Interviewer: What surface does this nanobody cover on its target, the PTS sugar transporter subunit IIA from Corynebacterium?

The target sequence is: MIIHAPLSGTVTPLAQVPDPVFSAGMVGDGMAVTPPDDAETLHVVAPVSGRLVQVMPHAFAILTPEGPGILVHVGLDTVELEGRGFATHKAKGDQVAAGEEVITVTAGVVREAELSLVCPVVVMDAAGTAIARRADADAAIDSGELLFELS

The starting binder is: QVQLQESGGGLVQAGDSLRLSCAASGRTSGNLLFGWFRQAPGKEREFVAASNGVELFADSVKGRFTISRNNAKNTVYLQMNSLKPEDTAVYYCVAAETFTTDDGRPIYGKSYWGQGTQVTVSS

Designer: It covers a largely hydrophobic patch of helix and loop, along with neighbouring strands that mix greasy and polar side chains. All structures and binding outcomes here are computed predictions, with no measurement behind them. Residues are numbered sequentially along each chain, without an antibody scheme.

Interviewer: Each variant faces the best design so far, the reference. What does D103->E do in the binder's CDR3?

Designer: D103 forms a salt bridge with target R51 and rests against target V53. Predicted binding is about the same. Glutamate loses the V53 contact but keeps the bridge, which may be what matters.

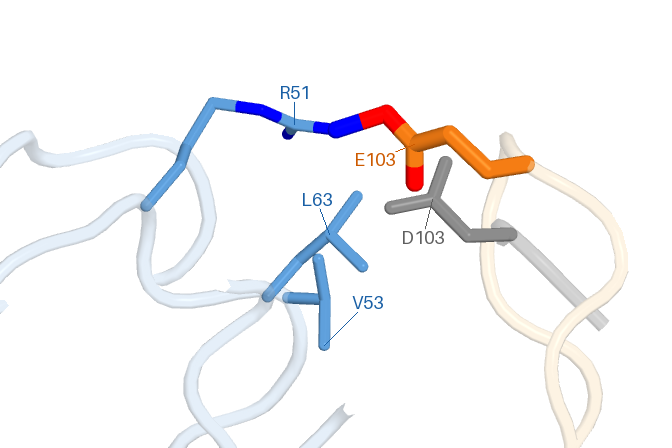
D103->E near target R51, V53 and L63, with the old side chain gray, the new one orange and target residues blue. These views use one predicted model apiece and draw its polar contacts as dashes; some don't hold up in repeat predictions, and the text doesn't count them.

Interviewer: And F34->V in CDR1?

Designer: F34 only grazes target M26. The predicted effect is neutral. Valine is just as peripheral, though binder R105 loses its hydrogen bond to target M124.

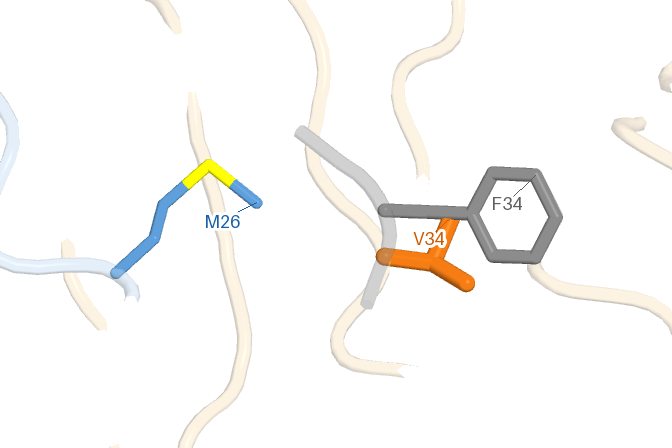
F34->V beside target M26.

Interviewer: What about R105->L in CDR3?

Designer: R105 hydrogen-bonds to the backbone of target G67 and M124. The swap is predicted to improve binding, so this variant becomes the reference. Leucine lies against target G69 and M124, suggesting that this spot suits a nonpolar side chain. Binder F37 gains target M26 and binder Y108 trades target V21 for H73, while binder D102 loses its salt bridge to target K92.

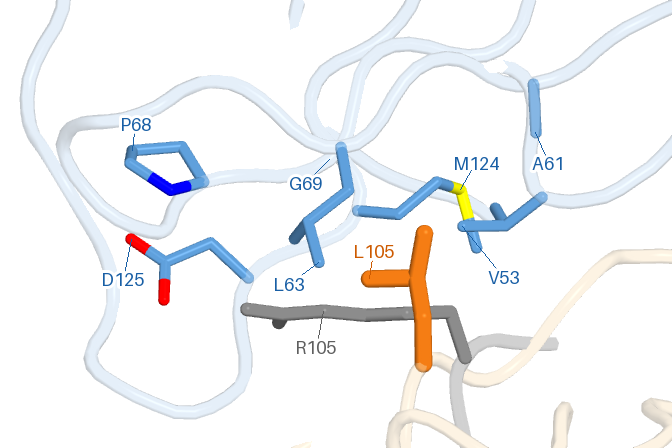
R105->L among target L63, G69, M124 and their neighbours.

Interviewer: How does I107->V/G109->L fare, in the same loop?

Designer: I107 contacts target Q54 and A61, while G109 has no stable partner. Predicted binding is stronger, and both swaps are carried forward. V107 keeps Q54, and L109 reaches target M56. Binder F99, L105 and Y108 gain target Q54, L63 and V21, respectively. Broader hydrophobic coverage probably helps, but neither swap can be credited alone.

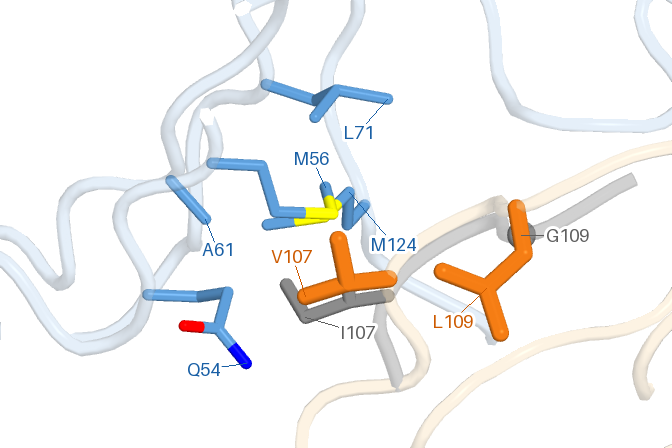
I107->V/G109->L with target Q54, M56 and A61.

Interviewer: What about V54->I in CDR2?

Designer: Binder V54 skims target A126. The variant ties by the score. Isoleucine also only skims it, so the extra carbon apparently buries little.

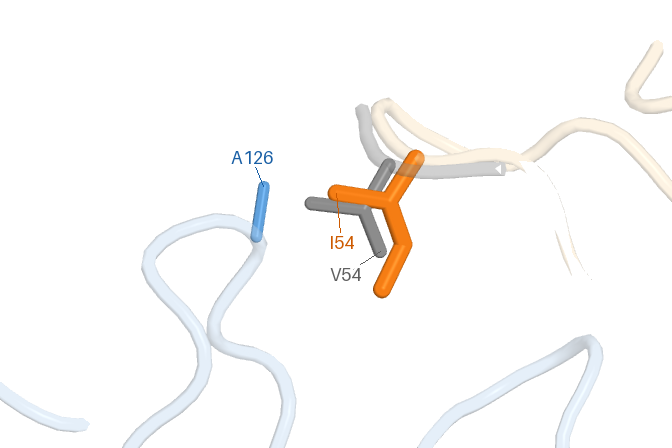
V54->I beside target A126.

Interviewer: And G53->S/F99->Y/V107->R?

Designer: Binder G53, in CDR2, brushes target A126, while F99 and V107 in CDR3 meet target Q54. This is a far poorer predicted binder. S53 settles against A126 and R107 retains Q54, but Y99 disengages. Binder L105 and Y108 lose target G69 and H73, respectively. A long, charged arginine might unsettle the loop, although its effect is not isolated.

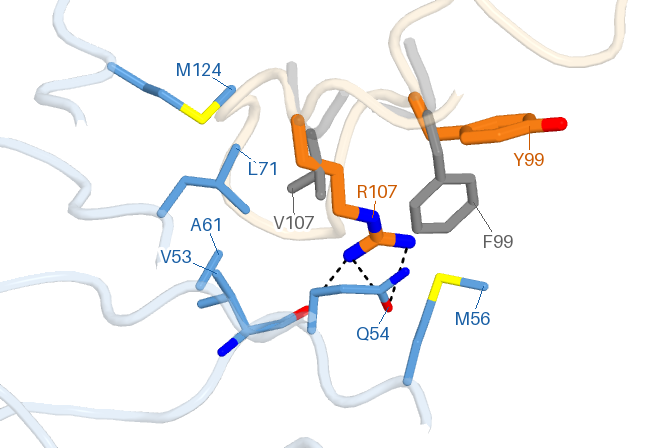
V107->R/F99->Y near target V53, Q54 and M56.

Interviewer: What happens with N52->M in CDR2?

Designer: N52 hydrogen-bonds to the backbone of target M26. Predicted binding hardly moves. Methionine leans on M26 instead, perhaps making up for the lost bond, while binder Y108 loses target V21.

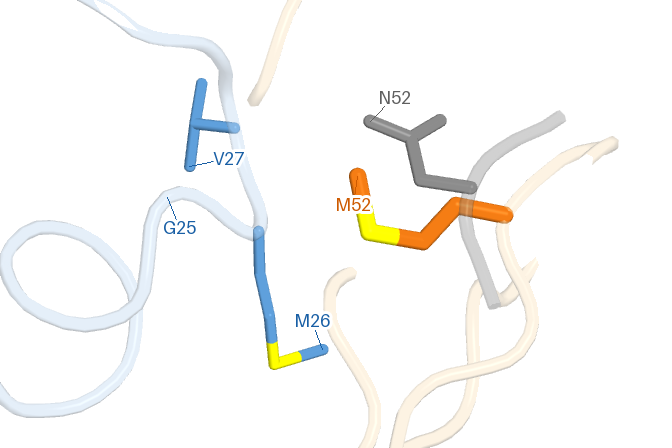
N52->M beside target G25, M26 and V27.

Interviewer: And nearby A50->V?

Designer: A50 sits against target M26. The predicted effect is negative. Valine touches the same residue, so the contacts don't explain the drop; its branched shape may fit less comfortably.

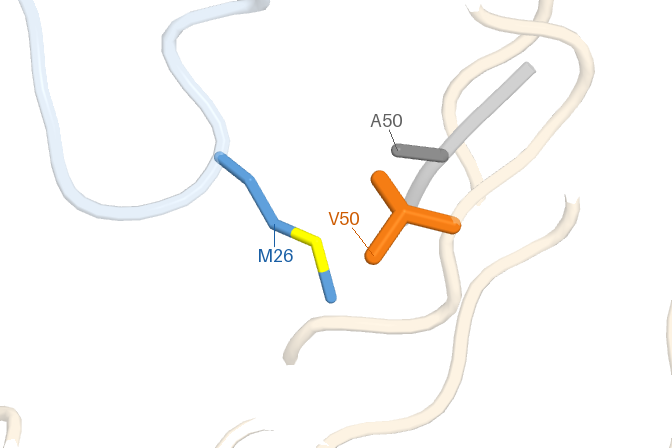
A50->V beside target M26.

Interviewer: What does G35->F/L105->Q/Y108->M do?

Designer: G35, in CDR1, lightly touches target M26. L105 covers target L63 and G69, and Y108 spans target V21, F22, V27 and H73. Predicted binding is far weaker. The binder cannot be placed reliably, so its new contacts are unknown. Added bulk, added polarity and the lost aromatic ring could each contribute.

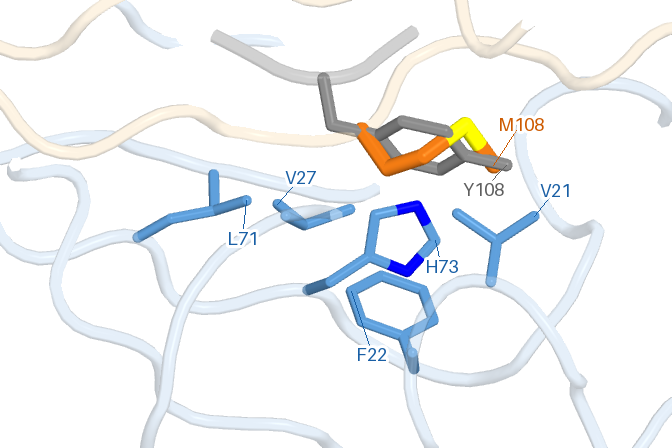
Y108->M laid onto the earlier design's pose, near target V21, F22, V27 and H73.

Interviewer: How about G35->Q/L56->E/L109->Y?

Designer: G35 grazes target M26, binder L56 in CDR2 brushes target A24 and G25, and L109 contacts target M56. The result is level by the score. Q35 engages M26, E56 skims it, and Y109 reaches target V79 as well as M56. The framework gains contacts with target P20, V21 and M26, but binder A50, N52 and V94 let go of M26. Gains and losses plausibly cancel.

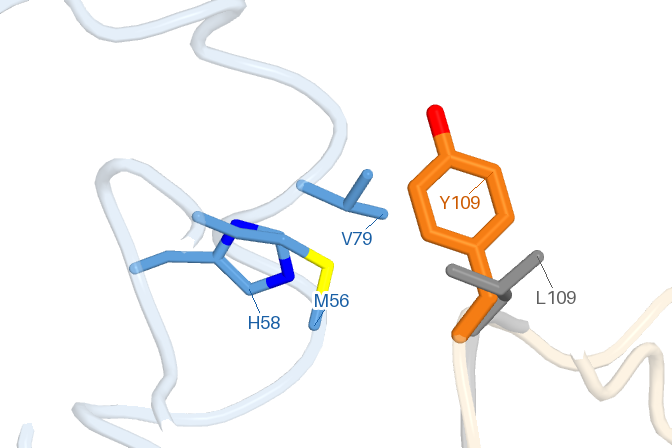
L109->Y with target M56, H58 and V79.

Interviewer: And N52->R/G53->R/Y108->V?

Designer: N52 bonds to the target's M26 backbone, G53 brushes target A126, and Y108 covers target V21, F22, V27 and H73. The variant is far inferior by the score. R52 contacts M26 and bonds to the target's G25 backbone, while R53 grazes target D125. V108 keeps only V27, and binder L105 loses target L63 and G69, despite gains elsewhere. Valine is probably too small to replace the ring, though the arginines may share the blame.

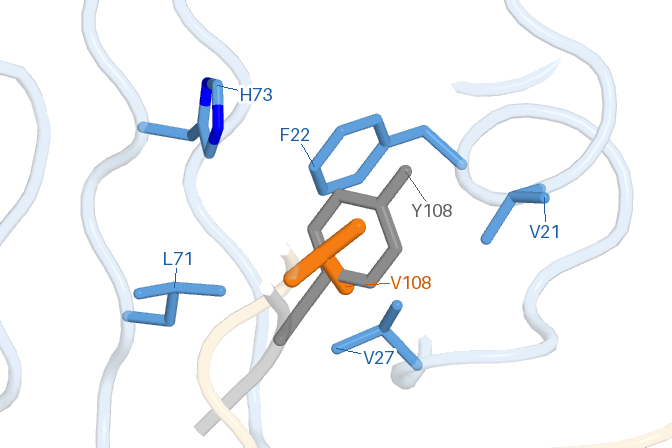
Y108->V among target V21, F22, V27 and H73.

Interviewer: What about L33->I/F99->H/S111->F?

Designer: L33 in CDR1 skims target M26, F99 meets target Q54, and S111 in CDR3 grazes target V21. The combination is predicted to impair binding greatly. I33 stays marginal and H99 loses Q54. F111 contacts target V21, F22 and V27, while binder Y108 loses V21. The rings may compete for one patch, but the swaps cannot be separated.

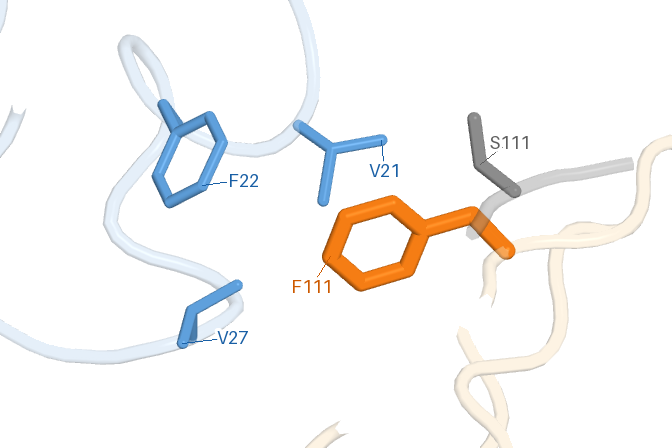
S111->F near target V21, F22 and V27.

Interviewer: How does S29->F/F57->Y fare?

Designer: Neither S29 in CDR1 nor F57 in CDR2 contacts the target consistently. Predicted binding is essentially unchanged, presumably because their replacements don't either.

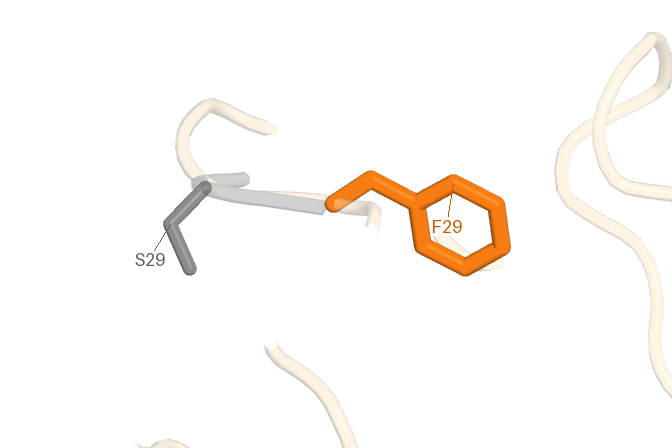
S29->F with the old binder laid onto the new pose and no target residue close enough to draw.

Interviewer: And S29->F/A96->V/T100->R?

Designer: S29 and CDR3's T100 lack stable target partners, while A96, also in CDR3, brushes target V21 and M26. The predicted effect is positive, making this the reference. V96 sits against V21 and binder F47 gains M26, although binder F99 and Y108 loosen from target Q54 and V21, respectively. F29 and R100 remain unengaged. Better filling by valine is a plausible reason, but no variant isolates it.

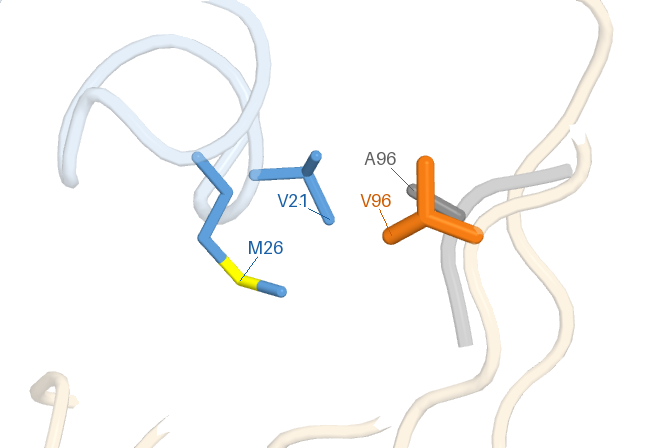
A96->V beside target V21 and M26.

Interviewer: What does D103->H/Y108->Q do?

Designer: D103 pairs with target R51 and touches target L63, and Y108 covers target F22, V27 and H73. Predicted binding is much weaker. H103 keeps L63 but exchanges the salt bridge for a hydrogen bond, and Q108 retains only F22. Despite new contacts elsewhere, binder F37 and F47 lose target M26, and L105 loses L63. Losing the charge, the ring or both probably accounts for it.

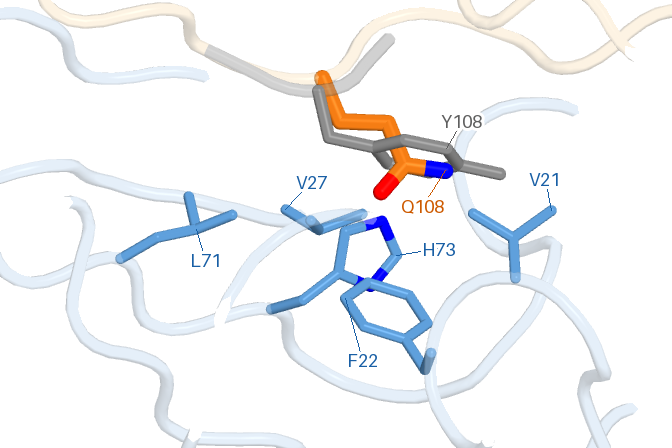
Y108->Q among target F22, V27 and H73.

Interviewer: How about G53->T/A58->G/D103->E?

Designer: In this reference, binder G53 and A58 in CDR2 have no lasting target contact, while D103 meets target R51 and L63. The predicted effect is negligible. T53 and G58 stay unengaged, and E103 keeps the bridge and L63 while adding target V53. Again, either acid seems to serve.

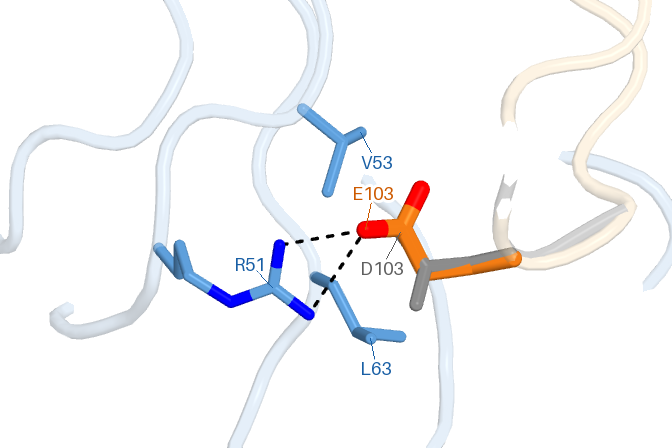
D103->E near target R51, V53 and L63.

Interviewer: And F34->M/F99->L?

Designer: F34 grazes target M26, and F99 now only skims target Q54. The variant is a comparable predicted binder. M34 has no stable contact and L99 still skims Q54, suggesting that neither ring contributes much here.

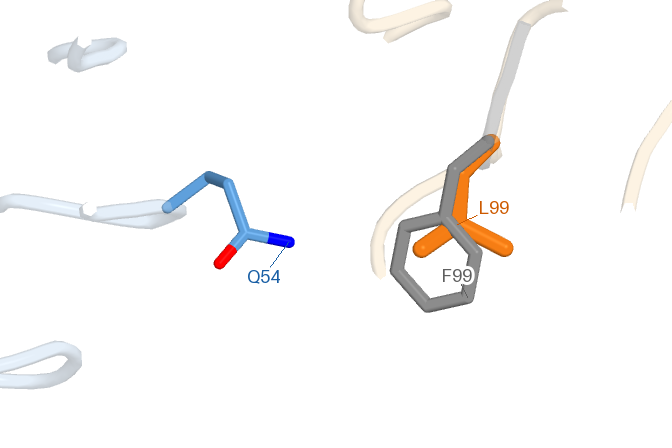
F99->L beside target Q54.

Interviewer: Which design comes out best overall?

Designer: The one carrying S29->F/A96->V/T100->R/R105->L/I107->V/G109->L. It is a far better predicted binder than the start, with a confidently modelled interface.

Its sequence is: QVQLQESGGGLVQAGDSLRLSCAASGRTFGNLLFGWFRQAPGKEREFVAASNGVELFADSVKGRFTISRNNAKNTVYLQMNSLKPEDTAVYYCVAVETFRTDDGLPVYLKSYWGQGTQVTVSS

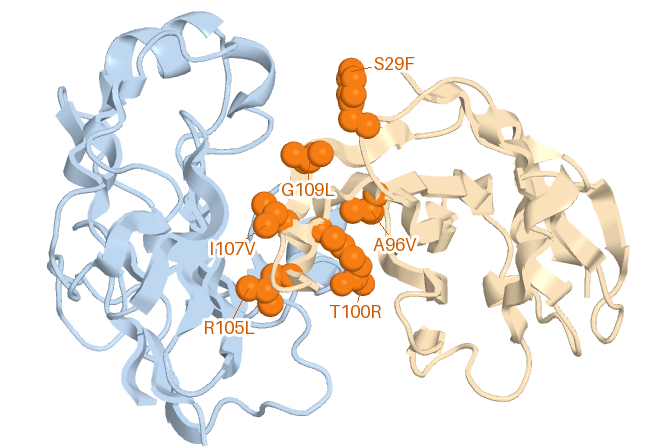
The whole final complex, with the target pale blue, the binder pale orange and side chains that differ from the start as orange spheres.

Interviewer: So what does this target want from a binder?

Designer: The predictions favor a largely hydrophobic CDR3. That means leucine at 105 against target L63, G69 and M124, and tyrosine at 108 across target F22, V27 and H73. Binder V96, V107 and L109, each favored within a combination, meet target V21, Q54 and M56, respectively. Either acid at 103 pairs with target R51.

Around target P20, A24 and M26, the best model keeps the binder's framework aromatics F37, F47 and W113, along with V94 and a small alanine at 50. Binder position 52 accepts asparagine or methionine.

The predictions disfavor valine at 50. Every variant replacing Y108 fares far worse, as do those with arginine at 107 or phenylalanine at 111, though always alongside other swaps. Changes confined to the fringe of the interface bring little predicted benefit.